# Designing a minibinder for a cupin domain-containing protein

The target is a cupin domain-containing protein from Actinomycetes.

Target sequence: MPKIHPLIVQASDDEYVDTASWVPDGPIELHPDDDTVTQTLLSAKLVEDCDVTFALAKVPPGSHHLRHFHPHGSEIYYVTKGTCTVFLGEEEIAAEPGMAIYIPPGVVHGDRNDGDETCEMVVVCSTPTYAEMGLVYV

Starting binder: LLEQRKREFEDVLEEYMDVSRELLRRKKESGKGASEEDKAKNERLEAELAVLRERIREKYKAYMDQYELDQQQ

Predicted complex (target, then binder):
Amino acid sequence: MPKIHPLIVQASDDEYVDTASWVPDGPIELHPDDDTVTQTLLSAKLVEDCDVTFALAKVPPGSHHLRHFHPHGSEIYYVTKGTCTVFLGEEEIAAEPGMAIYIPPGVVHGDRNDGDETCEMVVVCSTPTYAEMGLVYV
Amino acid sequence: LLEQRKREFEDVLEEYMDVSRELLRRKKESGKGASEEDKAKNERLEAELAVLRERIREKYKAYMDQYELDQQQ
Repeated sequence: MPKIHPLIVQASDDEYVDTASWVPDGPIELHPDDDTVTQTLLSAKLVEDCDVTFALAKVPPGSHHLRHFHPHGSEIYYVTKGTCTVFLGEEEIAAEPGMAIYIPPGVVHGDRNDGDETCEMVVVCSTPTYAEMGLVYV
Repeated sequence: LLEQRKREFEDVLEEYMDVSRELLRRKKESGKGASEEDKAKNERLEAELAVLRERIREKYKAYMDQYELDQQQ
């Protein structure tokens, strides 16, 4: 897509990457068994002085994000399509379209899609890049 | 037993969070011109975090294993 404006990013179905191949800034290594797909739209890497991260994620049937926590930032999941099971603390939650899920620093979370449809969600991080939240798999 | 395992996990997680926040604060403050003393202190904190990550995984596994056993009751 040609640029519309330096502060505006258009999503594209062609821009999703395997989450395990998405390399955050810094010493954090994504686990190769994370088998969702992600497209970052806004971050300090993409938009000058952006102080948050805004991404799209797809969790196909049978896919999952391994349990982990972020020491230095918070996350929001907002489900836009389909459903998935979100692990949050000790609870499993059936995440449905219209749900916003706030994940504080230090809270163990993950997800899996036990259903037949791809779950789609917006993922927001409170830091300019995903890597700045830190990542600790449990 | 389950509450004990949960507390053990939470205690090591809290310790990790404290050390991790301290290291981040130190790196932000030192910026340019970090002294050899600052570098050595940061290296010690990094080493502590590595030990704590392993302890977190051990305590989390113990907690989750006990949780699953209790669910089978």

All structures and binding effects here are computed, not measured, and may be mistaken.

## 1. Y67V

Problem: In the starting binder, our first baseline, Y67 on helix 2 grazes target E90. Does Y67V leave predicted binding intact?

Solution: Yes, and it improves it. Valine makes no lasting target contact, so the contacts do not explain the gain. This variant becomes the baseline.

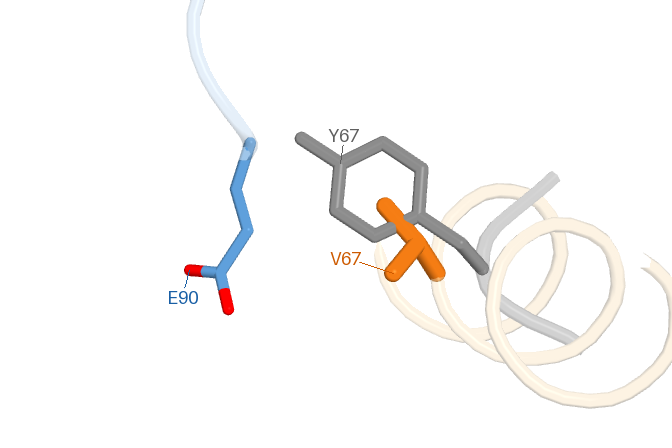
Y67V near target E90, with the old side chain gray, the new one orange and target residues blue. Only one of the repeated predictions is pictured each time, with dashes for its possible hydrogen bonds; the discussion ignores those that don't recur across predictions.

## 2. K6S+M17F

Problem: On binder helix 1, K6 forms a salt bridge with target E90, and M17 rests against target P71, P105 and G106. Would K6S+M17F disrupt binding?

Solution: Yes, severely, in the prediction. No reliable binding pose emerges, and the baseline stays. The lost charge pair or a rigid ring replacing flexible methionine could be responsible.

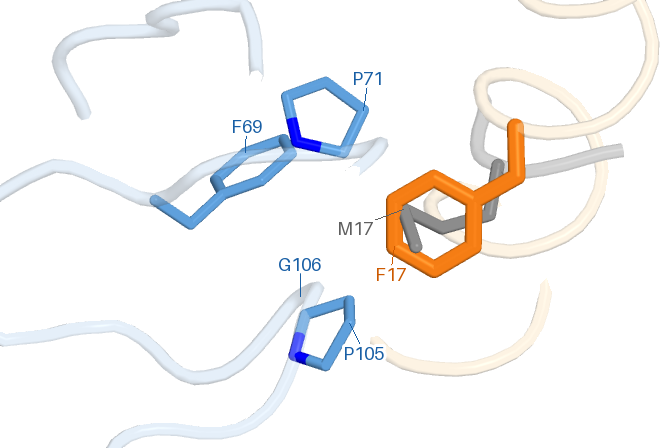
M17F beside target F69, P71, P105 and G106.

## 3. R21K+I56Y

Problem: Binder R21 on helix 1 brushes target H72, while I56 on helix 2 lies against target F69. Would R21K+I56Y bind less well than the baseline?

Solution: Yes, it is predicted to bind far less well, with no convincing placement. Lysine preserves the charge, so the bulky tyrosine is the likelier, though unproven, cause.

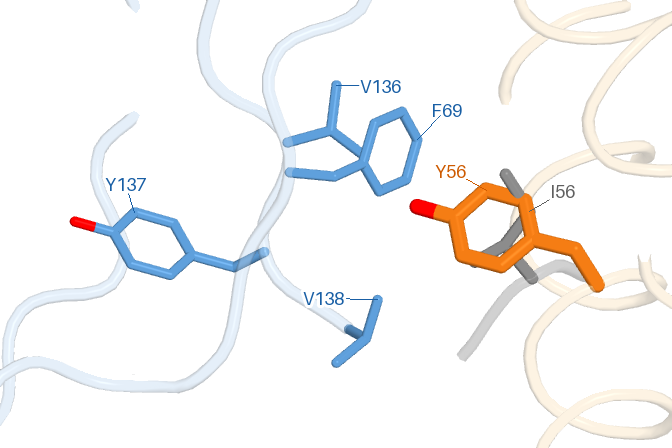
I56Y among target F69, V136, Y137 and V138.

## 4. K6N+L24H+I56F

Problem: Binder K6 pairs with target E90, L24 on helix 1 leans on target H72, and I56 meets target F69. Does K6N+L24H+I56F leave binding intact?

Solution: No, predicted binding is greatly impaired and the pose becomes uncertain. A ring at 56 may again crowd the interface, but the other substitutions could also matter.

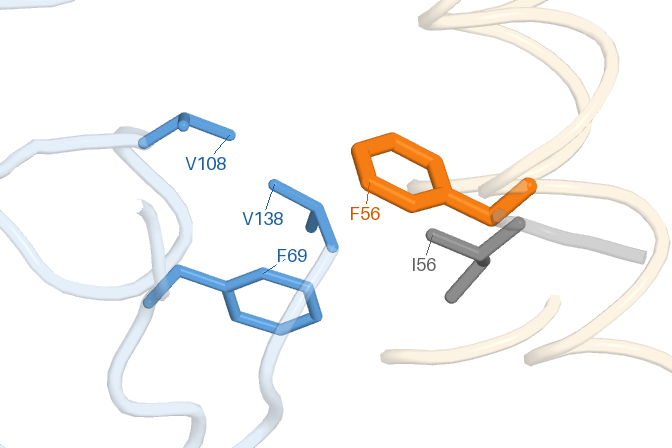
I56F near target F69, V108 and V138.

## 5. S20G

Problem: S20 on binder helix 1 hydrogen-bonds to target H72. Would S20G disrupt binding?

Solution: Yes, modelled binding weakens, so serine stays. Glycine only skims H72. Besides losing the hydrogen bond, it may loosen the helix through its backbone flexibility.

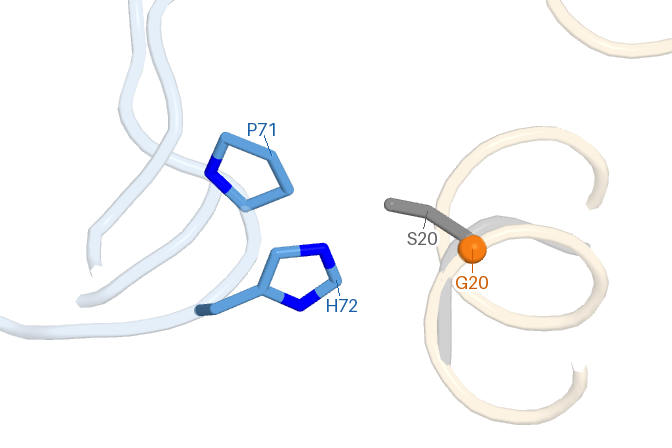
S20G beside target P71 and H72.

## 6. I56M

Problem: Binder I56 makes hydrophobic contact with target F69. Would the I56M variant bind less well than the baseline?

Solution: No, it is expected to bind about as well, and is not adopted. Methionine still meets F69, although binder Y16 loses contact with target P71. A flexible, nonpolar chain seems acceptable here.

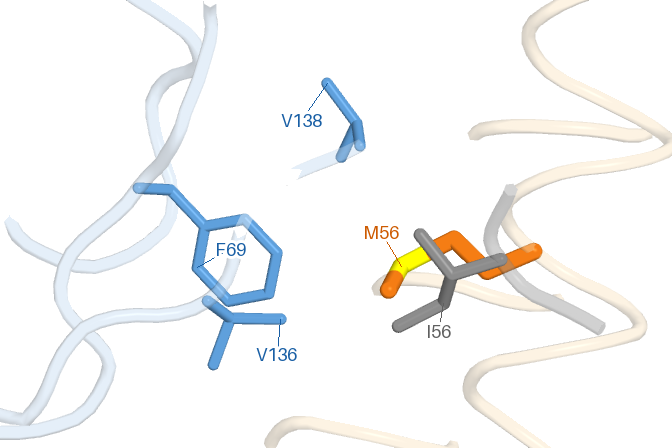
I56M with target F69, V136 and V138.

## 7. L24I+I56L+R57E

Problem: Binder L24 and I56 touch target H72 and F69, respectively. R57 on helix 2 hydrogen-bonds to the target's Y137 backbone and lies along V138. Does L24I+I56L+R57E leave binding intact?

Solution: No, computed binding falls sharply, leaving no dependable pose. The charge reversal is a plausible cause, and glutamate cannot donate arginine's hydrogen bond, but its effect is not isolated.

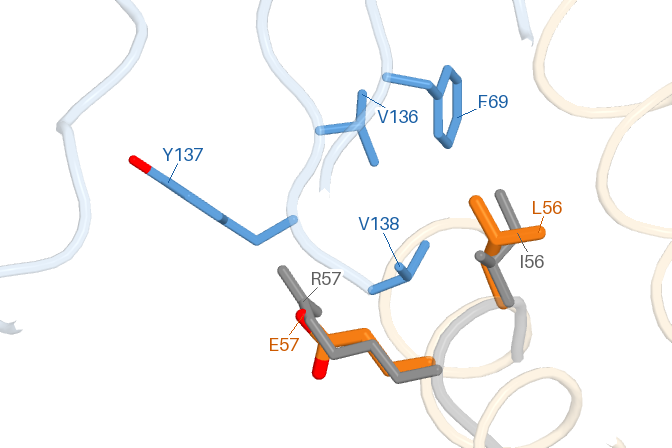
I56L+R57E near target F69, V136, Y137 and V138.

## 8. F9R+Y16F+M64Q

Problem: On binder helix 1, F9 grazes target V108 and Y16 nestles against target F69, P71 and V136. M64 on helix 2 brushes target R67. Would F9R+Y16F+M64Q disrupt binding?

Solution: Yes, predicted binding suffers. F16 keeps the ring's contacts, while Q64 makes no steady ones. R9 forms a salt bridge with target E90, and binder R53 gains a hydrogen bond to the target's L135 backbone. However, binder K6 loses its salt bridge and R57 releases target Y137 and V138, losses that may outweigh the gains.

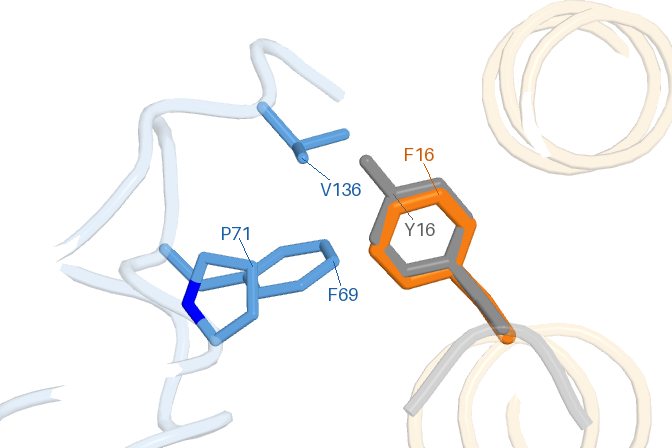
Y16F against target F69, P71 and V136.

## 9. Y16H+R57K+Y60Q

Problem: Binder Y16 covers the patch around target F69, and R57 holds target Y137 and V138. Y60 on helix 2 hydrogen-bonds to target R67 and contacts V108 and V138. Would Y16H+R57K+Y60Q bind less well than the baseline?

Solution: Yes, far less well by prediction, with no trustworthy pose. Replacing both tyrosines with smaller polar residues probably sacrifices hydrophobic packing, and lysine may not reproduce arginine's hold.

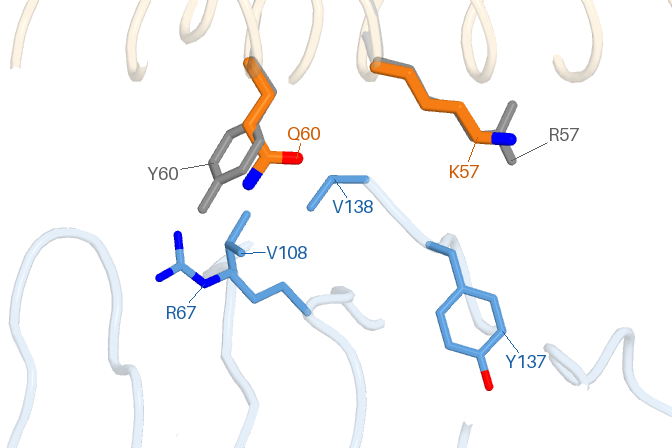
R57K+Y60Q laid onto the baseline pose, near target R67, V108, Y137 and V138.

## 10. L24E+Y60W+M64I

Problem: Binder L24 contacts target H72, Y60 sits among target R67, V108 and V138, and M64 lightly touches R67. Does L24E+Y60W+M64I leave binding intact?

Solution: No, modelled binding is badly impaired, and the binder cannot be placed reliably. Tryptophan may be too large and lacks tyrosine's hydroxyl, though any of the substitutions could contribute.

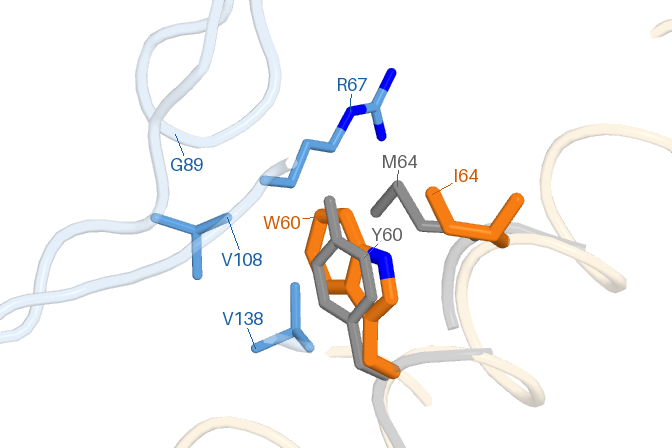
Y60W+M64I overlaid on the baseline pose, with target R67, G89, V108 and V138.

## 11. R21T

Problem: Binder R21 makes only glancing contact with target H72. Would R21T disrupt binding?

Solution: No, predicted binding looks undisturbed. Threonine touches H72 just as lightly, suggesting that this position contributes little. The baseline keeps arginine.

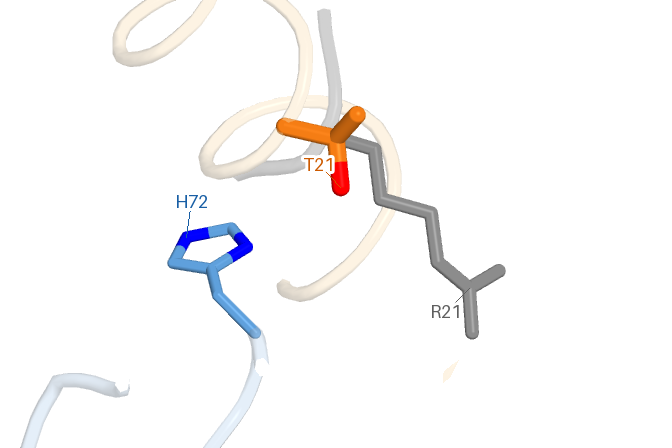
R21T near target H72.

## 12. R57W

Problem: Binder R57 engages the target's Y137 backbone and V138. Would the R57W variant bind less well than the baseline?

Solution: Yes, it is expected to bind much less well. This substitution alone leaves no credible pose. Tryptophan's broad ring probably cannot mimic arginine's slender chain and hydrogen-bonding tip.

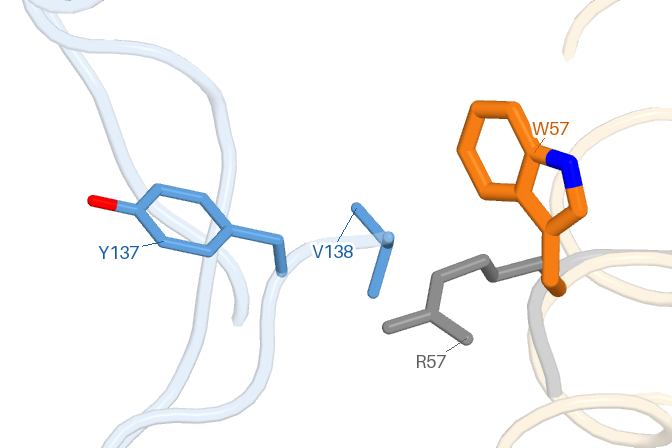
R57W placed on the baseline pose, beside target Y137 and V138.

## 13. Y16H+M17W+Y60F

Problem: Binder Y16 and M17 gather around target P71, while Y60 hydrogen-bonds to target R67. Does Y16H+M17W+Y60F leave binding intact?

Solution: No, predicted binding drops steeply and the pose is unresolved. Poorer packing at 16, crowding at 17 and the missing hydroxyl at 60 are all possible causes.

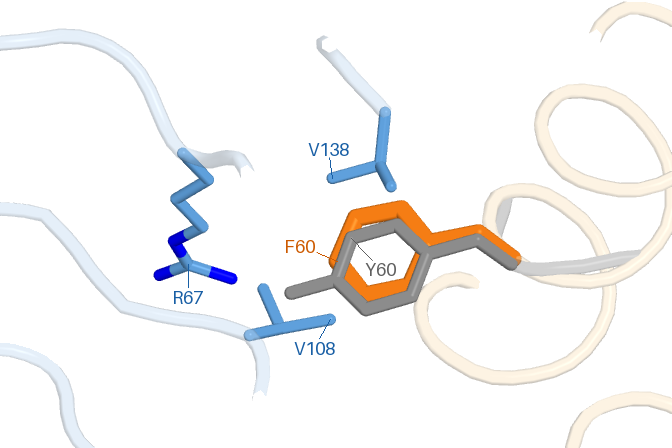
Y60F superimposed on the baseline pose, with target R67, V108 and V138.

## 14. K6R+S20A+Y63L

Problem: Target E90 forms a salt bridge with binder K6 and a hydrogen bond with Y63 on helix 2. Binder S20 hydrogen-bonds to target H72. Would K6R+S20A+Y63L disrupt binding?

Solution: No, it enhances predicted binding and becomes the baseline. R6 keeps the salt bridge, L63 rests against E90, and A20 grazes target P71 and H72. The hydrogen bonds from 20 and 63 thus appear dispensable in this combination. Alanine may steady the helix where glycine did not, but no single substitution can take the credit.

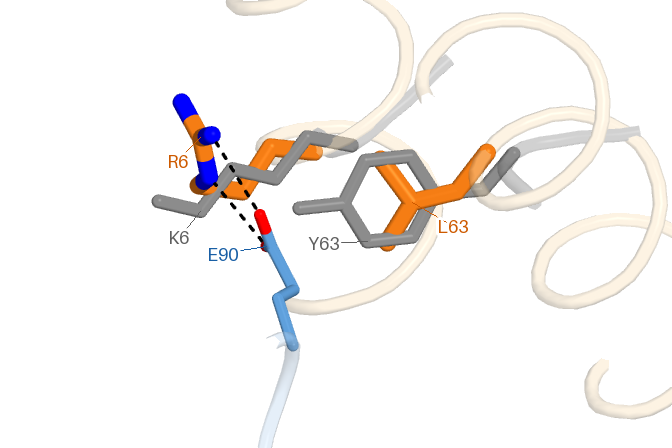
K6R+Y63L around target E90.

## 15. R53A+Q71R

Problem: On binder helix 2, R53 lies against target V136, while Q71 has no persistent target contact. Would R53A+Q71R bind less well than the baseline?

Solution: No, it is predicted to bind better, and both substitutions carry forward. A53 hardly reaches V136, while R71 hydrogen-bonds to the backbone of target E90. Positive charge may suit that acidic stretch, although either substitution could drive the gain.

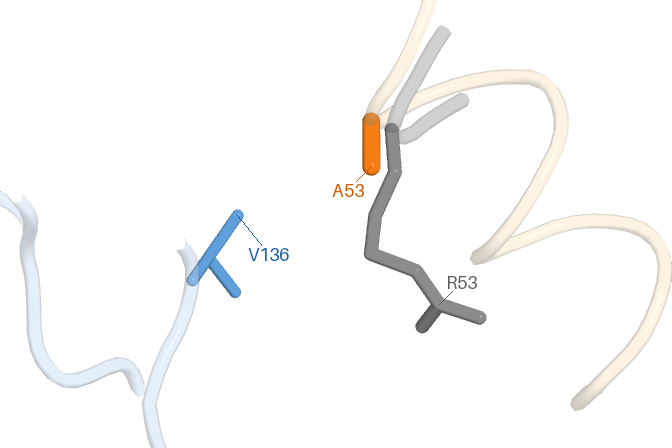
R53A beside target V136.

## 16. F9M+R71E

Problem: Binder F9 skims target V108, and R71 bonds to the target's E90 backbone. Does F9M+R71E leave binding intact?

Solution: No, it impairs computed binding. M9 still skims V108, but E71 loses steady contact, perhaps repelled by target E90 and E91. Binder R6 gains packing against E90 and Y60 a hydrogen bond to the target's G89 backbone, apparently without compensating.

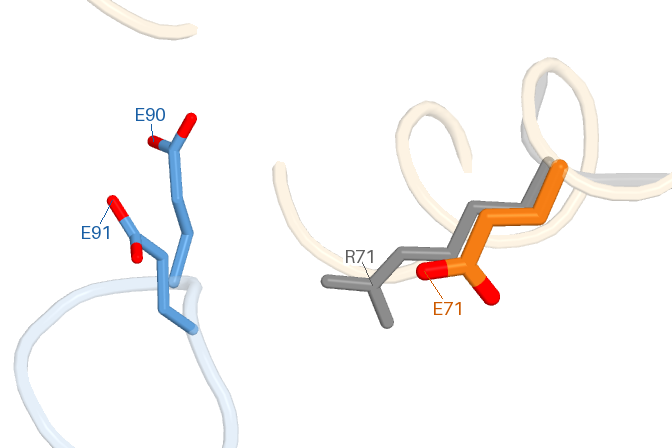
R71E near target E90 and E91.

## 17. L24Y+I56V

Problem: Binder L24 rests on target H72, and I56 on target F69. Would L24Y+I56V disrupt binding?

Solution: No, modelled binding looks undisturbed, and the baseline stands. Y24 keeps H72 and both touches and hydrogen-bonds to target E132, which gains a salt bridge with binder K28. The smaller V56 only brushes target F69 and V138. These changes might cancel, or each might matter little.

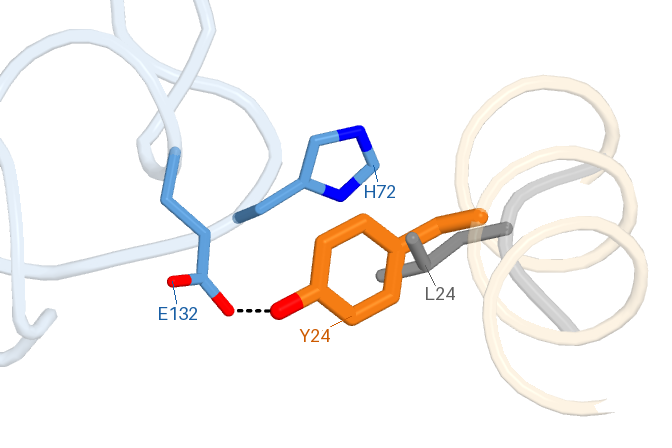
L24Y with target H72 and E132.

## 18. A20N+R21N+R57F

Problem: Binder A20 and R21 lightly touch target H72, while R57 holds target Y137 and V138. Would A20N+R21N+R57F bind less well than the baseline?

Solution: Yes, far less well in the prediction, with no clear pose. Phenylalanine cannot supply arginine's hydrogen bond, echoing R57W, though the asparagines may also destabilize helix 1.

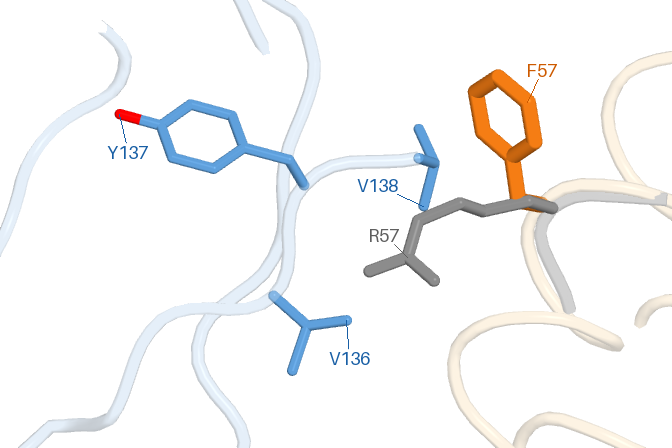
R57F laid onto the baseline pose, near target V136, Y137 and V138.

## 19. L24Y

Problem: Binder L24 contacts target H72. Does L24Y alone leave binding intact?

Solution: Yes, predicted binding is essentially untouched, and leucine stays. Tyrosine again meets H72 and hydrogen-bonds to target E132 without evident benefit. This suggests that I56V was also roughly neutral in variant 17.

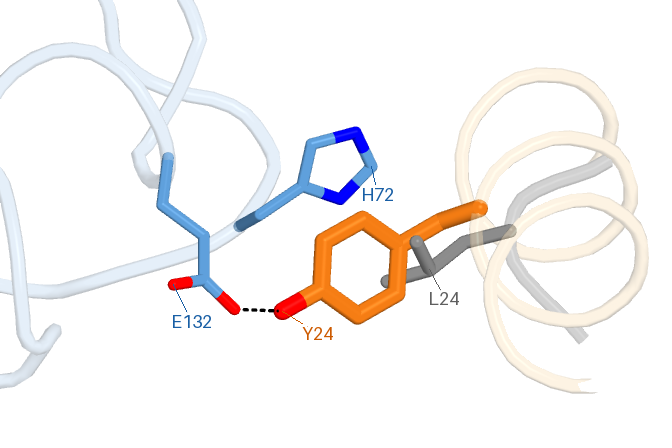
L24Y beside target H72 and E132.

## The final design

The best design is variant 15, which carries K6R+S20A+R53A+Y63L+Y67V+Q71R and is predicted to bind far better than the start, with a confidently modelled interface.

Final sequence: LLEQRRREFEDVLEEYMDVARELLRRKKESGKGASEEDKAKNERLEAELAVLAERIREKYKALMDQVELDRQQ

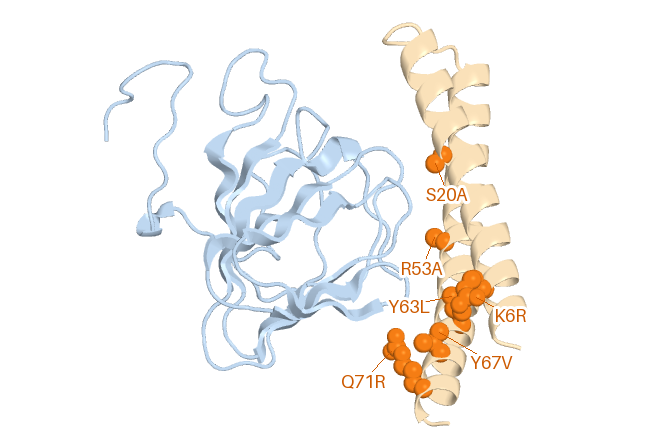
The final complex, with the target pale blue, the binder pale orange and side chains that differ from the start as orange spheres.

## What this target wants from a binder

The predictions favor a hydrophobic center. Binder L13, Y16 and I56 surround target F69, while M17 fits against target P71, P105 and G106. Position 56 tolerates methionine and apparently valine. Every variant with an aromatic ring at 17 or 56 fares far worse, although each carries other substitutions too.

Beside this center, the predictions favor arginine at binder position 57, bonding to the target's Y137 backbone, and tyrosine at 60, meeting target R67, V108 and V138. The evidence is firmest for R57, where a lone change to tryptophan is very costly.

Around target E90, the favored binder combines positive side chains at 6 and 71 with nonpolar L63 and M64, the latter also contacting target F87. Near target H72 there is more freedom: binder position 20 appears to take serine or alanine, 21 arginine or threonine, and 24 leucine or tyrosine.

The predictions argue against glycine at 20, replacing R57 and, less directly, negative charge at 71. An added hydrogen bond, as L24Y shows, need not improve predicted binding.